The target is a bacterial 2Fe-2S ferredoxin: MPQLIILPHEELCPEGVVIEVEKGISVCNALLANDIEIEHACEMSNACTTCHIYVREGFDSIAESDETEDDLLDKAWGLDPDSRLSCQAIVDNADLVIEIPKYTINQVSENH

The starting nanobody, numbered sequentially along its chain: EVQLVESGGGLVQAGGSLRLSCVASGIMSDDTMYAWYRQPPGNERDWVATIFRSFTEEADSVKGRFTVSRDNAKNTLYLQMNSLEPEDTATYYCWDNERKIWGQGTLVTVSS

Co-folded model of the target and the binder:
Amino acid sequence: MPQLIILPHEELCPEGVVIEVEKGISVCNALLANDIEIEHACEMSNACTTCHIYVREGFDSIAESDETEDDLLDKAWGLDPDSRLSCQAIVDNADLVIEIPKYTINQVSENH
Amino acid sequence: EVQLVESGGGLVQAGGSLRLSCVASGIMSDDTMYAWYRQPPGNERDWVATIFRSFTEEADSVKGRFTVSRDNAKNTLYLQMNSLEPEDTATYYCWDNERKIWGQGTLVTVSS
């Protein structure tokens, strides 16, 4: 079973957490199922940037982002090369190291 | 009954270096996070650095100055602290995320 290693996040998981997950779940759903309340304003419809994460390890194991996700990511606060939308990042065979951005709350209005 | 014991703390002048050690009484796992936290006098405990296997991440406030590492043969976690500042004064704790245990802490005092 692959593991999600969630780096410490001041509000959501101050001590960090290691989660065992099944292949085929989105990172967003895995976080929510484990009480890590990541923002998901568009209810995972690939229409907003509030579920933005960084995949620090295992990035290449996840199916590549599509054009819609890439266009949304260009608008995300704090974009970097490891950026993905967690609702679009599907757990495969590899362990993933996930960093949740510190600043996403001010971006909710972009898609409402 | 695994215990974590920190050592290497002490008084150091600003600009100096210290290396902290955290020795586990049992075998350290490759399948969980270990971390360093610090508690400045009169403040809450703050995350400093995390290590998972070969992946490391340091808090922005110490990035470039502090380096976390581990030696599995010695069941030891390290924190190399360079370019120390008075604001780094704190009790430093190691954390085992799998067992949910803290060490007793080691005091670092940085004088100006």

Every structure and every change in binding described here is predicted by a computer model, not measured.

What does F55→I do in the binder's CDR2?

Prediction: The mutant ranks worse than the starting design. A branched aliphatic side chain replaces an aromatic ring, but neither version docks convincingly, so no contact explains the difference.

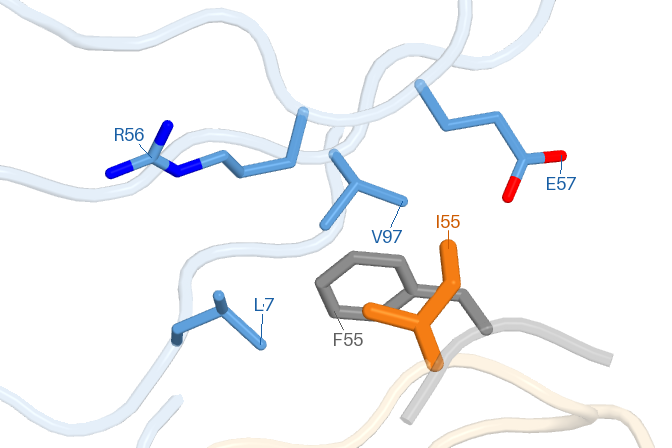
F55→I near target L7, R56, E57 and V97, with the old side chain gray, the new one orange and target residues blue. Only one of the repeated predictions is pictured each time, with dashes for its possible hydrogen bonds; the text counts only contacts that most of the models share.

How does M33→T fare in CDR1?

Prediction: It scores below the starting design. Threonine is shorter and more polar than methionine, though with placement uncertain for both, the cause is unknown.

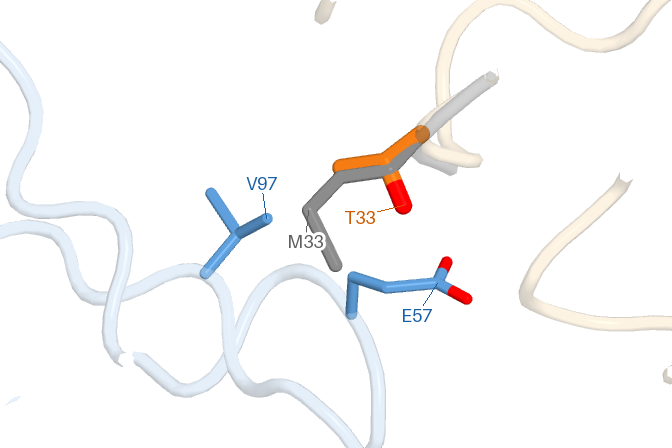
M33→T near target E57 and V97, with the old binder laid onto the new pose.

What about F55→M in CDR2?

Prediction: This mutant underperforms the start in silico. Methionine keeps the position hydrophobic and adds flexibility, yet the binding mode stays unresolved.

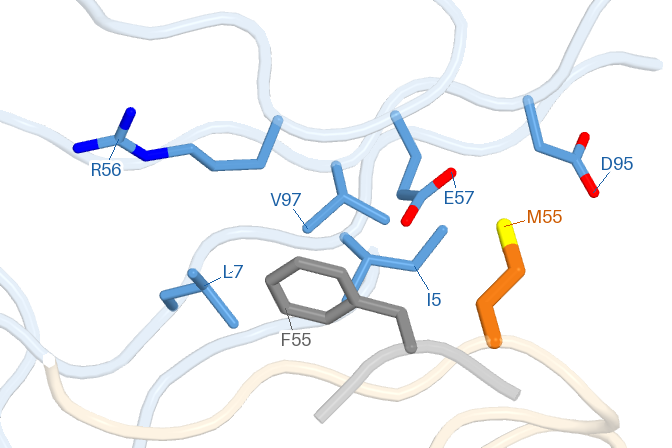
F55→M near target I5, L7, R56, E57, D95 and V97.

What follows from M33→W in CDR1?

Prediction: A weaker binder than the start is expected. The side chain becomes a bulky, rigid indole, and again there is no dependable pose to interpret.

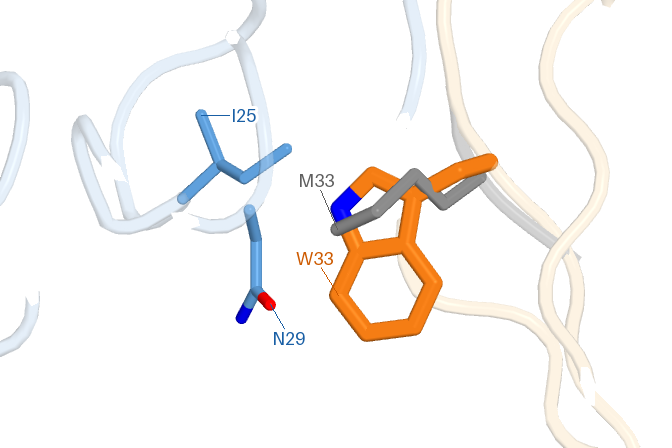
M33→W near target I25 and N29, with the old binder laid onto the new pose.

How does R53→A compare in CDR2?

Prediction: It ranks worse, leaving the starting design as the incumbent. Losing a positive charge might matter against this acidic target, but no reliable contacts support that guess.

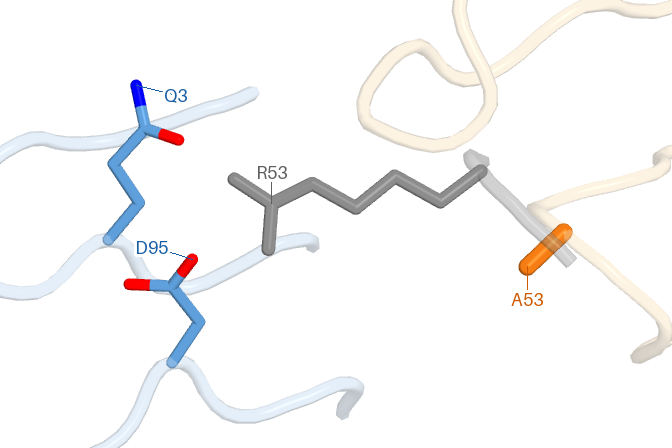
R53→A near target Q3 and D95.

What happens with E57→Y in CDR2?

Prediction: The mutant outperforms the start in silico and becomes the incumbent. A credible pose emerges, with the new tyrosine resting on target L7 and V97, both part of or beside the target's strands. An aromatic ring probably suits these hydrophobic residues better than a carboxylate does, and shedding a negative charge may also help on an acidic protein.

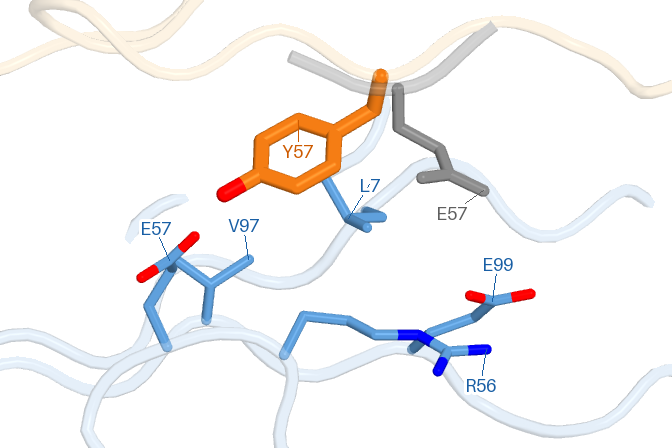
E57→Y near target L7, R56, E57, V97 and E99.

With Y57 in the binder, what does F52→Y do in CDR2?

Prediction: It scores above the incumbent and is carried forward. The phenylalanine lies against target I5, while the tyrosine keeps that contact and also reaches target V97. Elsewhere, binder D31 gains a backbone hydrogen bond to target Q3. The added hydroxyl has no identified partner, so the benefit may come from a snugger seating of the ring and neighboring loops.

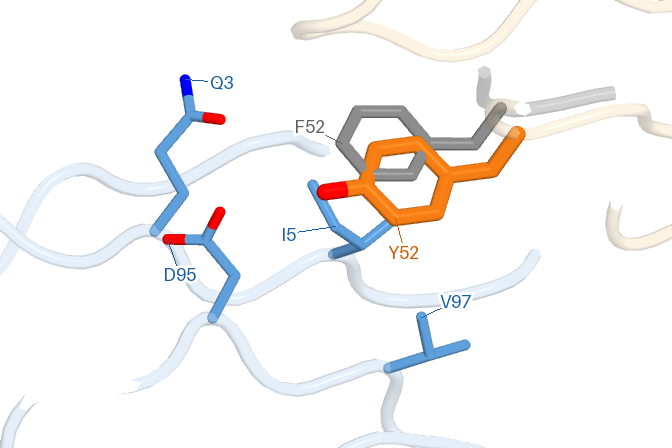
F52→Y near target Q3, I5, D95 and V97.

And Y52→L at the same position?

Prediction: This is expected to be a much weaker binder than the incumbent. The tyrosine spans target I5 and V97, whereas with leucine the model can no longer place the nanobody reliably. Since phenylalanine also supports docking, the site seems to need a broad aromatic face, beyond mere hydrophobicity.

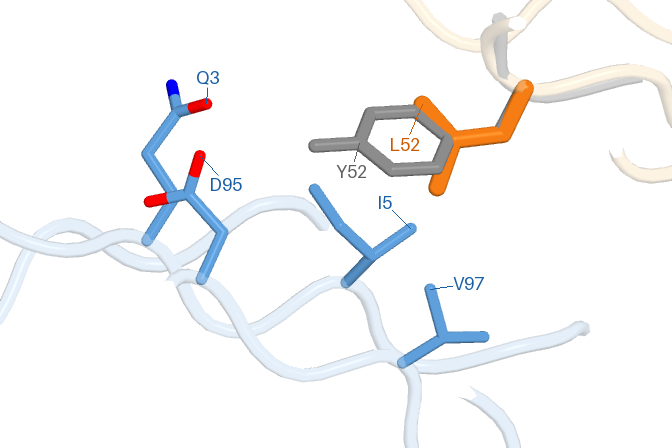
Y52→L near target Q3, I5, D95 and V97, with the mutant laid onto the earlier pose.

What is the effect of N97→Y in CDR3?

Prediction: The mutant ranks far worse. The asparagine hydrogen-bonds to the backbone of target E15 and G16, in a loop, and no trustworthy pose survives its replacement. A compact amide is well suited to exposed backbone, and tyrosine probably cannot put its hydroxyl in the same place.

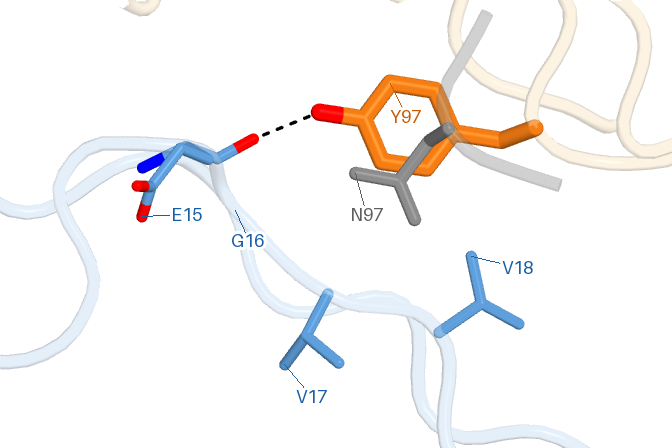
N97→Y near target E15, G16, V17 and V18.

How does T50→D fare in CDR2?

Prediction: It is predicted to destabilize the complex severely. The threonine only grazes target L7 and P8, yet aspartate leaves the docking uncertain. A plausible reason is the cost of burying a charge beside nonpolar residues that cannot compensate for it.

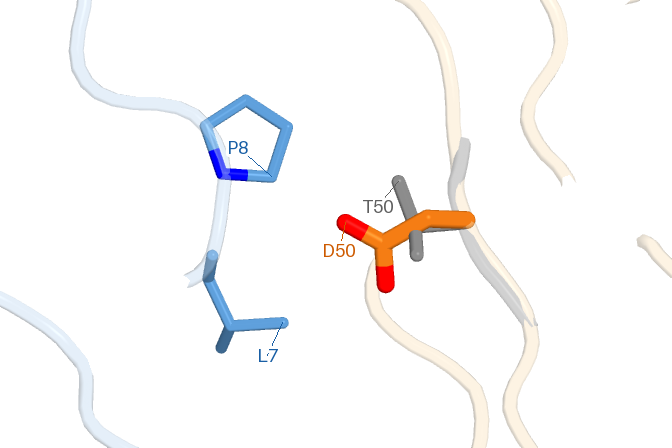
T50→D near target L7 and P8, with the mutant laid onto the earlier pose.

What comes of F55→V in CDR2?

Prediction: It scores below the incumbent. The phenylalanine leans on target E57, while valine makes only glancing contact with target R56, E57 and V97. The pose holds, but the shorter side chain probably covers this surface less well.

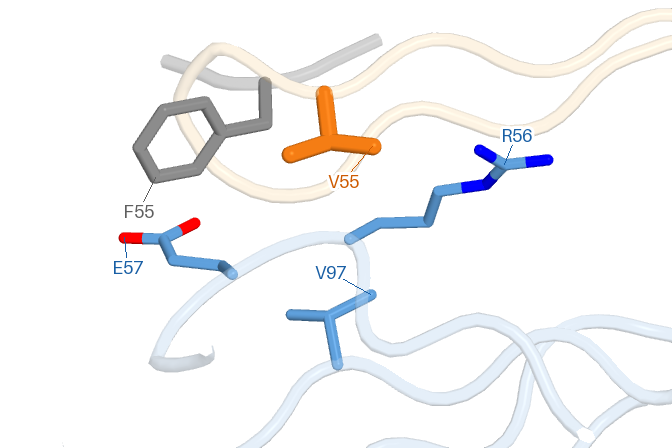
F55→V near target R56, E57 and V97.

What about T32→W in CDR1?

Prediction: The mutant underperforms by a wide margin in silico. Threonine just brushes target V18, and with tryptophan the binding mode becomes unclear. Light contact need not mean spare room: the indole may crowd the target's strand or reshape CDR1.

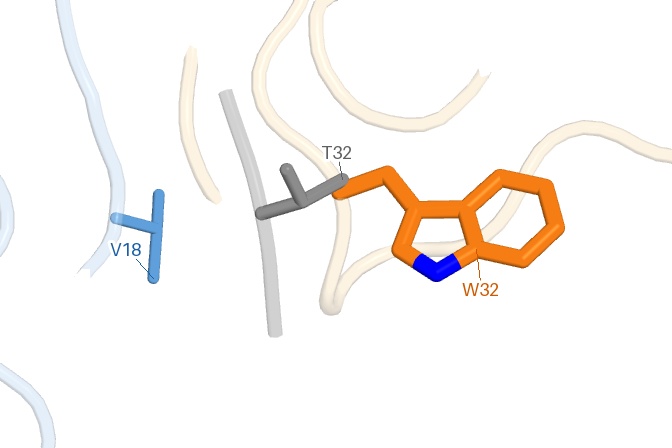
T32→W near target V18.

How does N97→T compare in CDR3?

Prediction: A far weaker binder is expected. The pose in which asparagine bonds to the backbone of target E15 and G16 gives way to an uncertain one. Threonine is small and polar, so its result, alongside tyrosine's, suggests that the amide's particular reach and geometry matter.

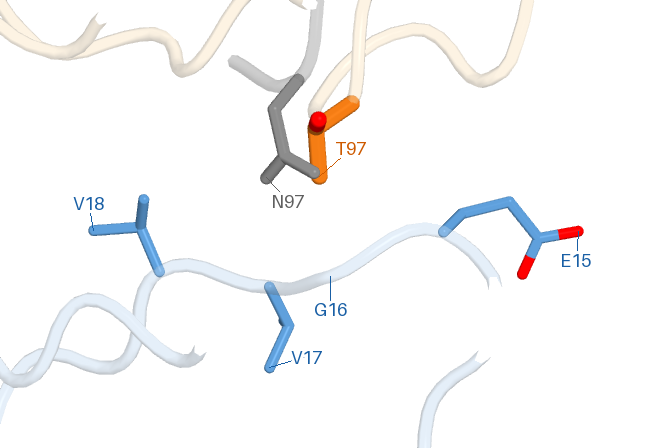
N97→T near target E15, G16, V17 and V18.

What does M33→W do now that the binder carries Y52 and Y57?

Prediction: It ranks far below the incumbent. Here methionine nestles against target I5, I6, G16 and V17, and tryptophan leaves no convincing arrangement. A long, flexible side chain can probably follow this surface in a way that neither a rigid indole nor the short threonine tried earlier can.

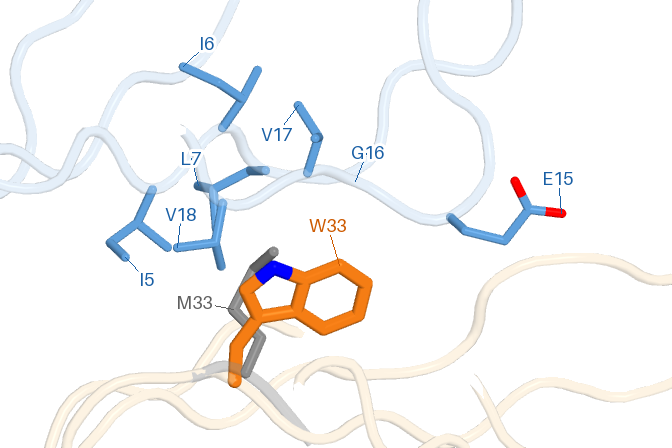
M33→W near target I5, I6, L7 and E15 through V18, with the mutant laid onto the earlier pose.

What follows from T32→M in CDR1?

Prediction: The mutation is predicted to destabilize the complex greatly. As with tryptophan, the faint contact with target V18 gives way to unreliable docking. That contact hardly explains so large a drop, but both replacements are larger and lack the hydroxyl, so threonine may help preserve the loop's shape.

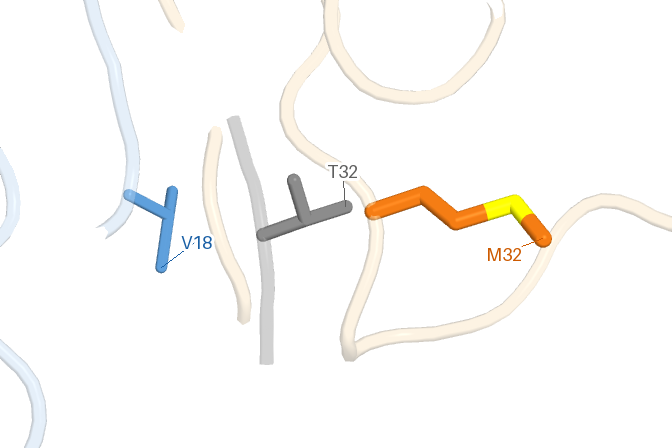
T32→M near target V18.

What happens with D31→N in CDR1?

Prediction: The mutant ranks better and takes over as the incumbent. Both residues make a backbone hydrogen bond to target Q3, so the contacts do not account for the gain. Removing a negative charge while keeping nearly the same shape may ease repulsion from the acidic target.

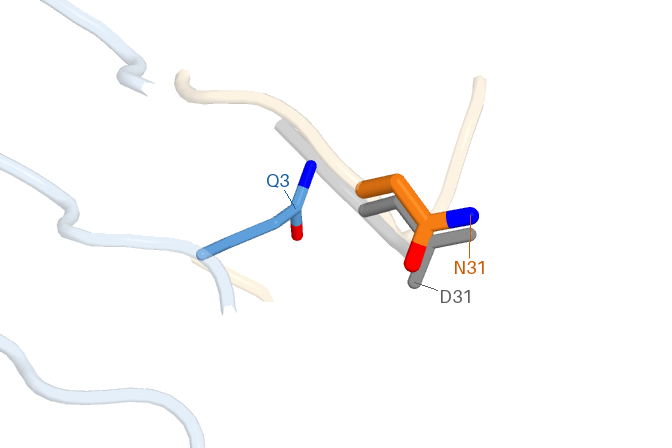
D31→N near target Q3.

With N31 in the binder, how does F55→Y fare in CDR2?

Prediction: It scores far below the incumbent. Phenylalanine sits against target E57, which tyrosine scarcely reaches. The extra hydroxyl may push the ring out of position, although the size of the loss is hard to explain from this contact alone. Together with isoleucine, methionine and valine, the result suggests a preference for an unsubstituted ring.

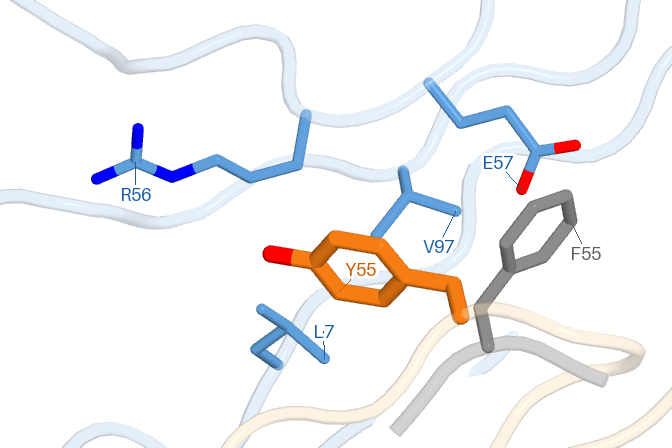
F55→Y near target L7, R56, E57 and V97.

What is the effect of Y57→R in CDR2?

Prediction: The mutant ranks about level with the incumbent, which stays. In the incumbent, the tyrosine lies against target L7, R56 and V97 and hydrogen-bonds to target E57. Arginine retains the L7 contact and forms a salt bridge with target E99, but brings its positive charge close to target R56.

Elsewhere, binder Y52 gains a hydrogen bond to target Q3 and binder F55 settles against target L7 and R56, while binder W95 loses its hydrogen bond to the backbone of target E15. These gains and losses appear to cancel.

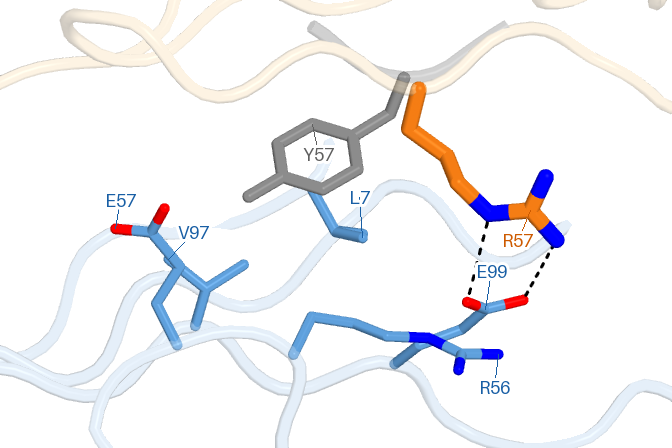
Y57→R near target L7, R56, E57, V97 and E99.

The best design overall carries D31→N/F52→Y/E57→Y: EVQLVESGGGLVQAGGSLRLSCVASGIMSDNTMYAWYRQPPGNERDWVATIYRSFTYEADSVKGRFTVSRDNAKNTLYLQMNSLEPEDTATYYCWDNERKIWGQGTLVTVSS

It is expected to be a much stronger binder than the starting nanobody, though its modelled interface is only moderately certain.

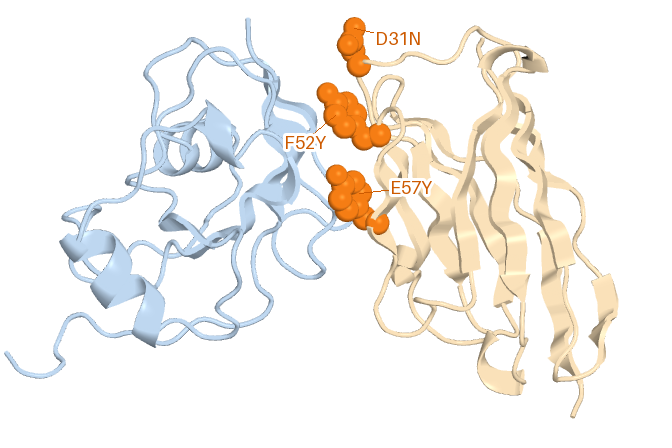
The whole final complex, with the target pale blue, the binder pale orange and side chains that differ from the start as orange spheres.

So what does this target want from a binder?

The predictions favor covering the hydrophobic patch around target I5, L7 and V97. On the binder, that means flexible methionine at 33, an aromatic ring at 52, preferably tyrosine, and tyrosine at 57, where arginine does about as well. Binder position 55 does best with phenylalanine, lying against target E57.

Polar contacts surround the patch. The predictions favor binder N97 for the backbone of target E15 and G16, and neutral N31 beside target Q3. Binder R53 forms a salt bridge with target D95 in the final model. Binder W95 and framework residues Y37 and W102 engage target P14 or E15, and framework W47 rests on target P8, although none of those binder residues is tested by mutation.

The predictions disfavor acidic side chains at binder positions 31, 50 and 57, larger residues at 32, tryptophan or threonine at 33, leucine at 52, and the replacements tried for R53, F55 and N97. Even residues with little direct contact, such as binder T32 and T50, appear worth preserving.